Fitting a nanobody to a charged surface of a Hymenobacter haloacid dehalogenase

A surface of mixed charge poses a chemical problem: a binder must displace water from charged side chains and exposed backbone, then supply suitable partners in its place. This site, on a type II haloacid dehalogenase from Hymenobacter, combines helices, strands and loops bearing acidic, basic and nonpolar groups. All structures and effects on binding described here come from computation, and none is measured.

The target sequence is: MQQPRSTSTSNSKVILFDVNETLLDMSKLKNALIKAFNNKAAFQQWFGLLLQYSLVDTVTNHYHDFRTIGDAALDMTAAMLQERTLKSAEKHKLLALMTELPAHKDVPDGLKMLAKAGYSLVALTNSTRSVLDEQLRYADIIHYFEQGLSVDDQRRYKPQLDVYHTAARQAGAEPASAILVAAHGWDIAGALHAGLAAGFIARKGQTLYPLAPSPTYQGKTLPEVAKQIIDKKAPQRP

The starting nanobody is: QVQLVESGGGLVQVGGSLRLSCVVSGSIRRINLIGWYRQAPGKRREMVADILSNGNPNYAGSVKGRFTISRDNAKKTSYLQMNNVKPEDTGVYYCRLKDDDDYWGQGTQVTVSS

Structure prediction before any mutation:
Amino acid sequence: MQQPRSTSTSNSKVILFDVNETLLDMSKLKNALIKAFNNKAAFQQWFGLLLQYSLVDTVTNHYHDFRTIGDAALDMTAAMLQERTLKSAEKHKLLALMTELPAHKDVPDGLKMLAKAGYSLVALTNSTRSVLDEQLRYADIIHYFEQGLSVDDQRRYKPQLDVYHTAARQAGAEPASAILVAAHGWDIAGALHAGLAAGFIARKGQTLYPLAPSPTYQGKTLPEVAKQIIDKKAPQRP
Amino acid sequence: QVQLVESGGGLVQVGGSLRLSCVVSGSIRRINLIGWYRQAPGKRREMVADILSNGNPNYAGSVKGRFTISRDNAKKTSYLQMNNVKPEDTGVYYCRLKDDDDYWGQGTQVTVSS
């Protein structure tokens, strides 16, 4: 028997999860981009442009969805790396890998810990809703999530603060009662500035933004962050 | 112990309709995803449809537009409305609930006759 939510007005046990890199191992996509551009910087260049121009679209109020920006960013990556522009079919094949990524090996255990502790788990992604659903089903983790939320419904990207406010409320919590778990420093910063608590998972190659507030919880794996959330205890610092 | 009980199976003519029900009972923390699978004789069990607690459904291509999955969270029940059934819809239909463990019902037979 599932336990009911804590109150009729607000749920104090809501966790919003970033998906790309946070839950999903991006290695397959990274390797495909390195091969396509013959350049080890290709993934970081492409993903950096994707994130940058999602912010450009947000601040200029000229929204495009994440896949559309990702497609354009492949052309920009080719130009900036002085490589040939990829054909449309090649770009389509590369972008299709976004829905064929496995979960990081630690993720199922961490999600299970939080679910068993009574947390409502909600995905919050820059990707479209259809991409999110495909990703969570492919990774075999969709059953842990009560909801999947996409910024596409708001037509504004993280880390704009309203994104987090809307997502927390759609998940049944006030922002001050919700926790954002992510592997990206910009997402942690956005959530903290929006008044959420934040849990940082220090995935390889990811770092915090030092000018933002410190995350409430942090660790190298989702189970480590999950334990701190359940115990309501910040990590011990070196 | 968690139990899933399907009902509503039976004989139905090609082009007809049938509604399956799955009631979940026992101690389970959350029913985030509940689904329907089917198995034809000599074939592997295949996904037919599933539905999240928020009502968001997903369908196999072979049933999209003909079948509708729904759920009643208060009754812990999932429904599969099968419309315009075809001979290839014949099989044993299983309700599935997955969290850490995989829970399956006993199955209910659906037979589509010409």

Numbering runs sequentially along each chain, without an antibody scheme. At the outset, the binder's Arg30 (CDR1) forms a salt bridge with target Glu146, Asp50 (CDR2) with target Arg137, and Lys98 and Asp100 (CDR3) with target Asp140 and Lys112, respectively. Each round mutates the running best, initially this nanobody.

Following Arg29Trp + Asn32Met in CDR1, predicted binding is about the same. Position 29 moves from target Lys116 to Ala115. Met32 rests against target Glu146, but its side chain cannot reproduce the hydrogen bonds from Asn32 to the backbone of target His143 and Tyr144. Binder Arg30 also loses backbone bonds. New packing may offset these losses, and the starting design stays.

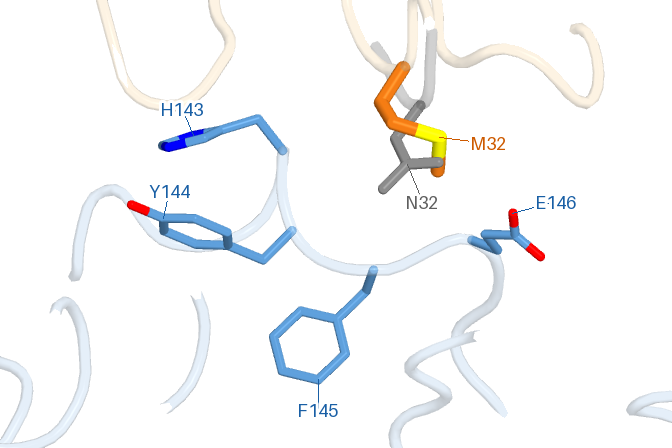
Asn32Met is shown with target His143, Tyr144, Phe145 and Glu146, the old side chain in gray, the new in orange and target residues in blue. The close-ups each come from a single predicted structure, whose polar contacts are dashed; a bond that most other predictions lack is treated as absent in the text.

Given Lys98Leu in CDR3, the variant is expected to fall short of the running best. Lys98 pairs with target Asp140 and lies against His143, whereas the leucine variant cannot be placed reliably. Removing the lysine plausibly leaves that carboxylate without a partner. The mutation is set aside.

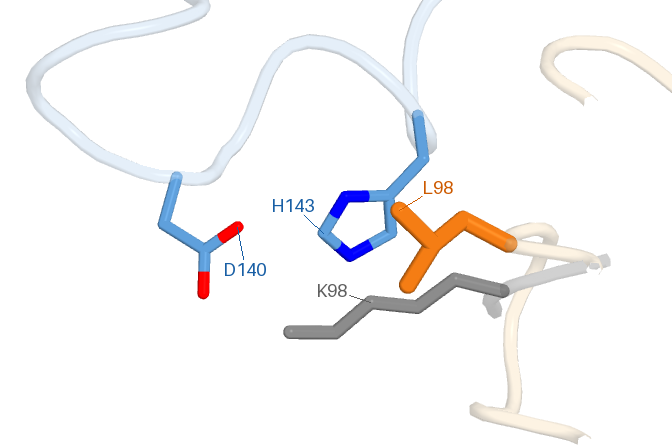
Lys98Leu is shown with target Asp140 and His143.

Were the binder to take on Ser27Glu in CDR1, the predicted result would be essentially no change in binding. Neither side chain holds a lasting contact with the target, so the added charge probably faces solvent. Binder Asp100 gains contact with target Lys116, to no evident benefit, and Ser27 stays.

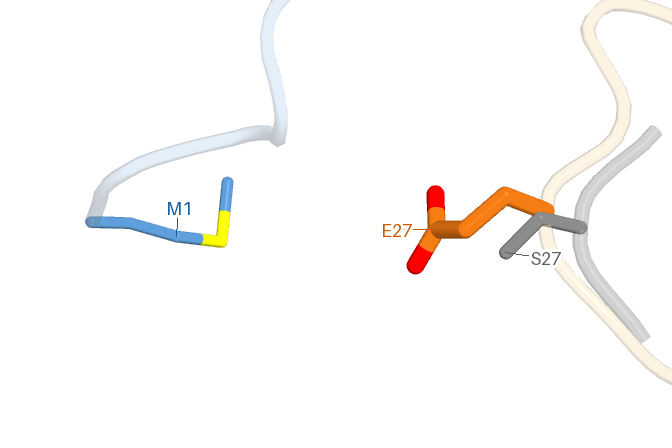
Ser27Glu is shown with target Met1.

Compared with the running best, Ile31Arg + Asp99Ser is predicted to bind better. Ile31 has no stable contact, but the longer Arg31 reaches target Phe145 and Glu146 and hydrogen bonds to the Phe145 backbone. Ser99 only grazes target His143 and Tyr144, losing the backbone bond from Asp99 to His143. The binder shifts, its Arg30 gives up backbone bonds, and its Arg96 gains a salt bridge to target Asp140. Both mutations carry forward, their contributions unresolved.

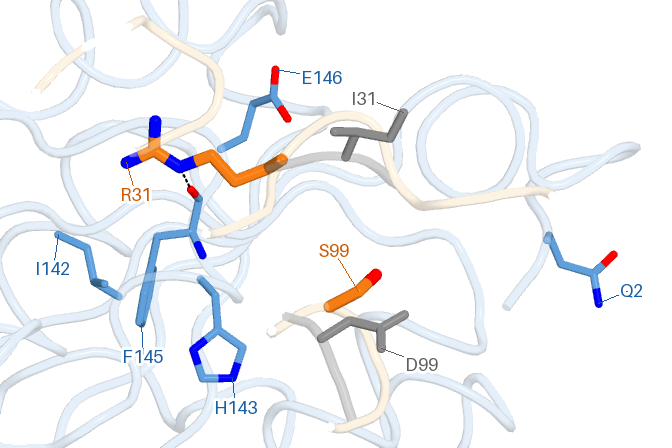
Ile31Arg + Asp99Ser is shown with target Gln2, Ile142, His143, Phe145 and Glu146.

Following Pro57Ile + Lys98Leu, the complex shows greatly improved predicted binding, and both mutations are kept. Position 57, in CDR2, only brushes target Arg137 before and after. Leu98 gives up the salt bridge but still lies against target Asp140 and His143. Binder Asn56 gains a hydrogen bond to target Arg137, and the Ser99 backbone gains one to His143.

Lys98Leu thus fares differently in a different setting. With binder Arg96 now pairing with target Asp140, the lysine's charge may be dispensable. Replacing the rigid proline could also let CDR2 settle, so neither mutation can take sole credit.

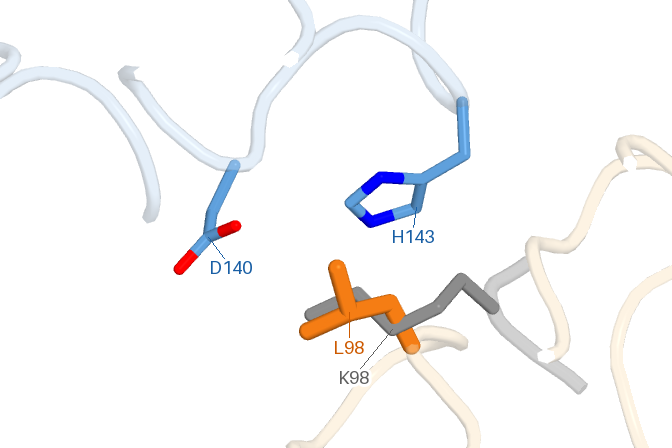
Lys98Leu is shown with target Asp140 and His143.

Given Leu52Val in CDR2, the variant is expected to surpass the running best, and it is adopted. Both side chains touch target Ile142 and His143, but the shorter valine may allow closer seating. Binder Arg31 trades its bond to the target Phe145 backbone for bonds to the Tyr119 and Tyr144 backbones, and rests against Ala115. The predicted gain comes despite a lost salt bridge between binder Asp101 and target Lys112.

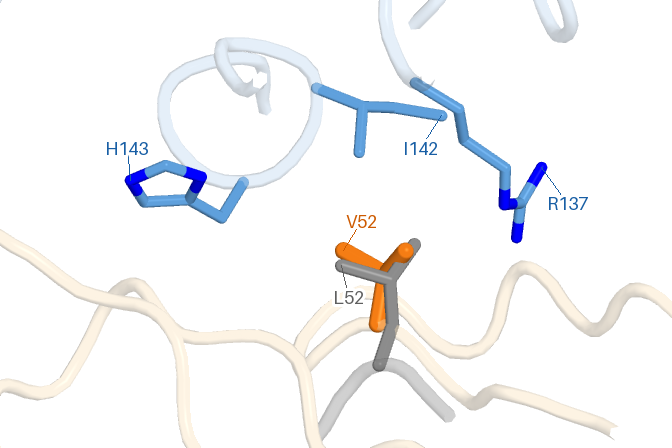
Leu52Val is shown with target Arg137, Ile142 and His143.

Were the binder to take on Arg30Lys + Asn58Trp, the result would be a large predicted loss of binding. Lys30 does not keep the salt bridge to target Glu146. Where Asn58 touches target Arg137, Trp58 also reaches Asp133 and Ile142 and hydrogen bonds to Glu134. However, the binder shifts and its Arg31 loses its recent contacts. The bulky ring may gain local contact at the expense of overall fit. Neither mutation is kept.

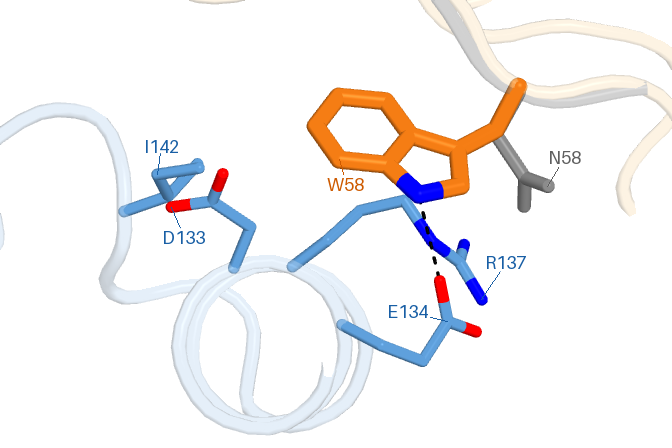
Asn58Trp is shown with target Asp133, Glu134, Arg137 and Ile142, the old binder laid onto the new pose.

Against the running best, Asp50Gln + Arg96Ile + Leu98Ser is predicted to bind far worse, and yields no dependable complex. It removes the charges that pair with target Arg137 and Asp140, along with the leucine that covers His143. Any of these losses could be responsible, and all three mutations are dropped.

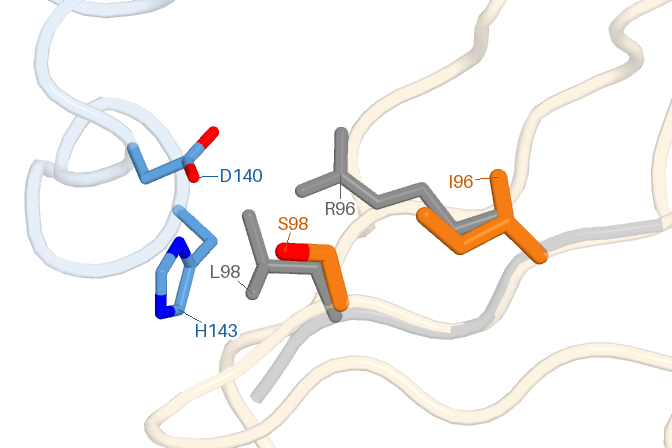
Arg96Ile + Leu98Ser is shown with target Asp140 and His143, the variant laid onto the earlier design's pose.

Following Arg29Ser + Asn58Lys + Ser99Asp, predicted binding improves, and all three carry forward. Arg29 sits near target Lys116, so the neutral serine, which makes no lasting contact, may relieve repulsion. Lys58 lies against target Arg137 as the asparagine does, and the restored Asp99 keeps the backbone bond to His143. Binder Arg31 loses its bond to target Tyr144. Charge relief is a plausible explanation, though it is not isolated.

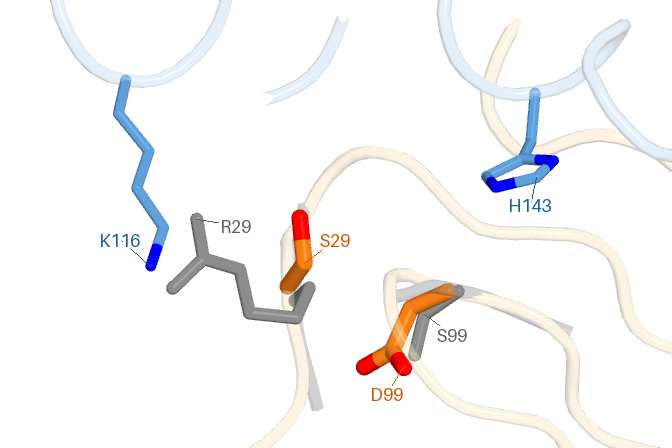
Arg29Ser + Ser99Asp is shown with target Lys116 and His143.

Given Asp50Tyr + Asn54Asp + Asp99Ser, the variant is expected to fall far short of the running best, and its placement is uncertain. Tyrosine cannot form the salt bridge to target Arg137. Asn54 hydrogen bonds to the backbone of target Phe145 and Glu146, and aspartate lacks its donor group. Since earlier designs tolerate Ser99, suspicion falls on the two CDR2 mutations. The variant is discarded.

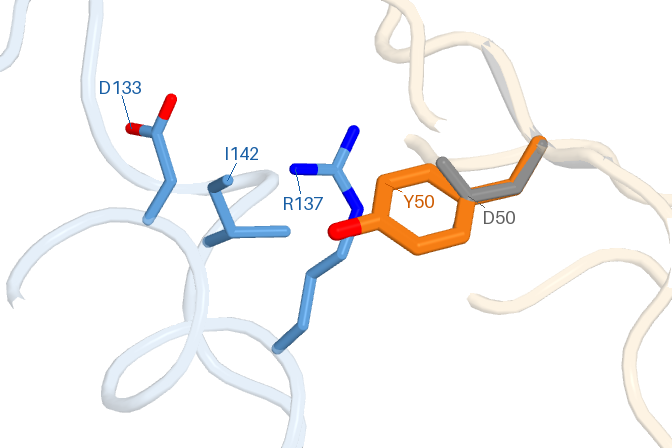
Asp50Tyr is shown with target Asp133, Arg137 and Ile142, the variant laid onto the earlier design's pose.

Were the binder to take on Asp50Glu + Leu98Thr, predicted binding would drop sharply. Glu50 preserves the salt bridge to target Arg137 but not the packing against it, while the smaller Thr98 leaves Asp140 and scarcely reaches His143. Binder Arg96 loses its salt bridge, and Arg31 and Asn54 lose bonds to the target backbone. Conserving charge appears insufficient when shape changes, and the running best stands.

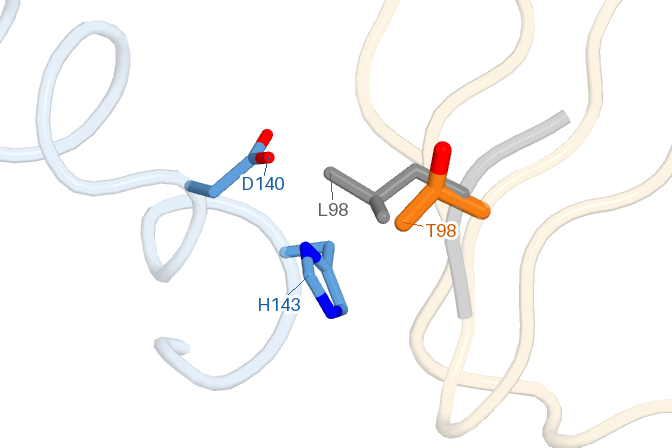
Leu98Thr is shown with target Asp140 and His143.

Relative to the running best, Asp50Ile + Leu98Ser is predicted to be much weaker, with no trustworthy binding geometry. Isoleucine offers target Arg137 no countercharge, and serine is probably too small to cover Asp140 and His143 as leucine does. Neither is retained.

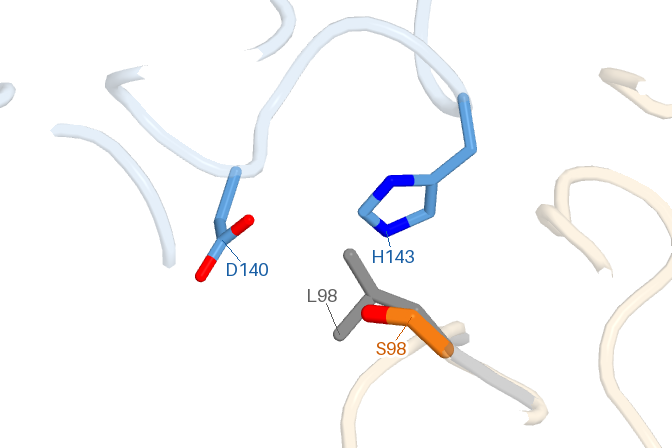
Leu98Ser is shown with target Asp140 and His143, the variant laid onto the earlier design's pose.

Following Val52Ile + Asn56Glu, the modelled complex shows impaired binding. Ile52 keeps the contacts with target Ile142 and His143. Asn56 hydrogen bonds to both target Asp133 and Arg137, whereas Glu56 loses these bonds and brings negative charge near Asp133. Binder Lys58 now pairs with that aspartate but sits close to the like-charged Arg137, and binder Arg30 loses its salt bridge. Repulsion or extra bulk may be responsible, and both mutations are rejected.

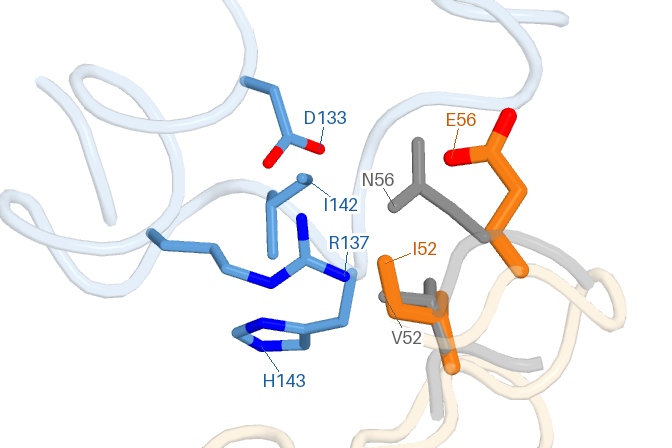
Val52Ile + Asn56Glu is shown with target Asp133, Arg137, Ile142 and His143.

Given Asp50Glu + Asn54Gly, the variant is expected to trail the running best by a wide margin. Glu50 again pairs with target Arg137 without packing against it, and glycine loses the asparagine's bonds to the backbone of target Phe145 and Glu146. The longer acid, the missing amide or both may be at fault, so Asp50 and Asn54 stay.

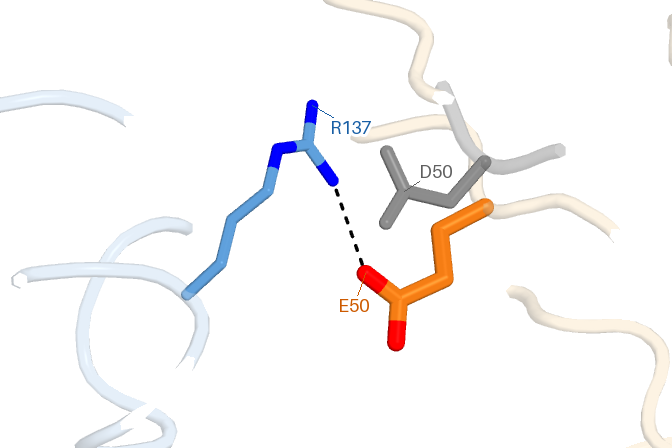
Asp50Glu is shown with target Arg137.

Were the binder to take on Asp50Asn + Asp99Arg, the prediction would be a severe loss of binding, with no reliable placement. Asparagine keeps roughly the shape of Asp50 but lacks the charge that suits target Arg137. Arginine adds bulk and reverses the charge where the binder backbone bonds to target His143. The effects cannot be separated, and neither mutation is kept.

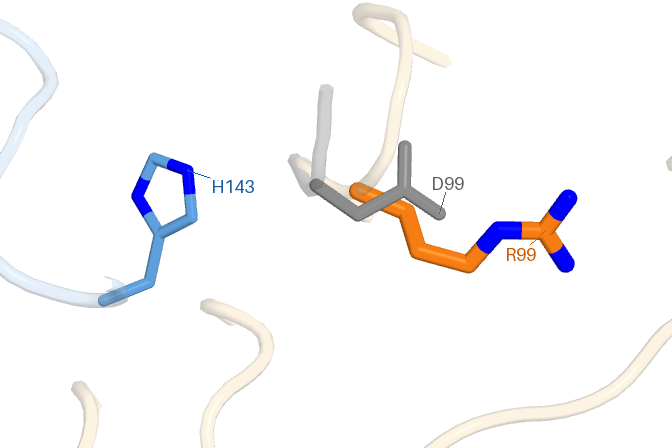
Asp99Arg is shown with target His143, the variant laid onto the earlier design's pose.

Set beside the running best, Leu98Arg + Asp99Pro is predicted to bind far worse and is discarded. Arg98 adds a salt bridge to target Asp140 and a hydrogen bond to His143. Pro99 touches His143, but the backbone bond disappears, consistent with proline having no amide hydrogen. Binder Arg31 also loses its salt bridge to target Glu146. The new polar contacts apparently fail to compensate.

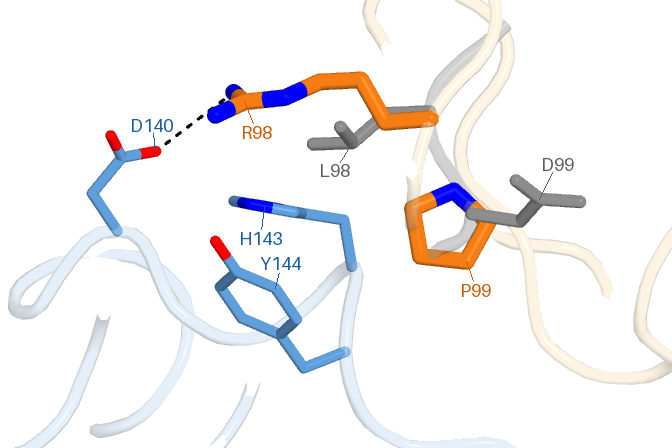
Leu98Arg + Asp99Pro is shown with target Asp140, His143 and Tyr144, the old binder laid onto the new pose.

The best design overall carries Arg29Ser + Ile31Arg + Leu52Val + Pro57Ile + Asn58Lys + Lys98Leu. Its interface is modelled with confidence, and it is predicted to bind far better than the starting nanobody.

Its sequence is: QVQLVESGGGLVQVGGSLRLSCVVSGSISRRNLIGWYRQAPGKRREMVADIVSNGNIKYAGSVKGRFTISRDNAKKTSYLQMNNVKPEDTGVYYCRLLDDDDYWGQGTQVTVSS

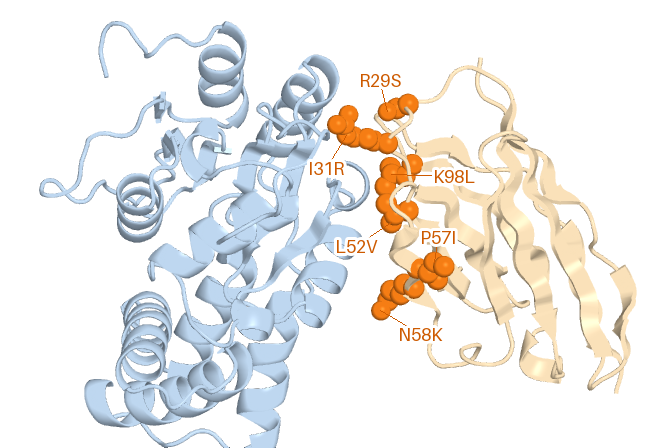
The whole final complex is shown, target in pale blue and binder in pale orange, with side chains that differ from the start as orange spheres.

For this target, the predictions favor complementary charges around a compact nonpolar contact. Binder Asp50 pairs with target Arg137, Arg96 with Asp140, and Arg30 and Arg31 with Glu146, while Arg31 also bonds to the target backbone. Val52 fits against target Ile142 and His143, and Leu98 covers His143, apparently provided that Asp140 has another partner. Neutral amides suit binder positions 54 and 56, which bond to the target's Phe145 and Glu146 backbone and to Asp133 and Arg137, respectively. Position 99 accepts aspartate or serine, with its backbone free to bond to target His143.

The predictions argue against replacing binder Asp50, even with glutamate or asparagine, although it is never changed alone. They also disfavor variants with a small polar residue at binder position 98, proline at 99 or tryptophan at 58, and suggest avoiding positive charge at 29, near target Lys116, and negative charge at 56, near target Asp133.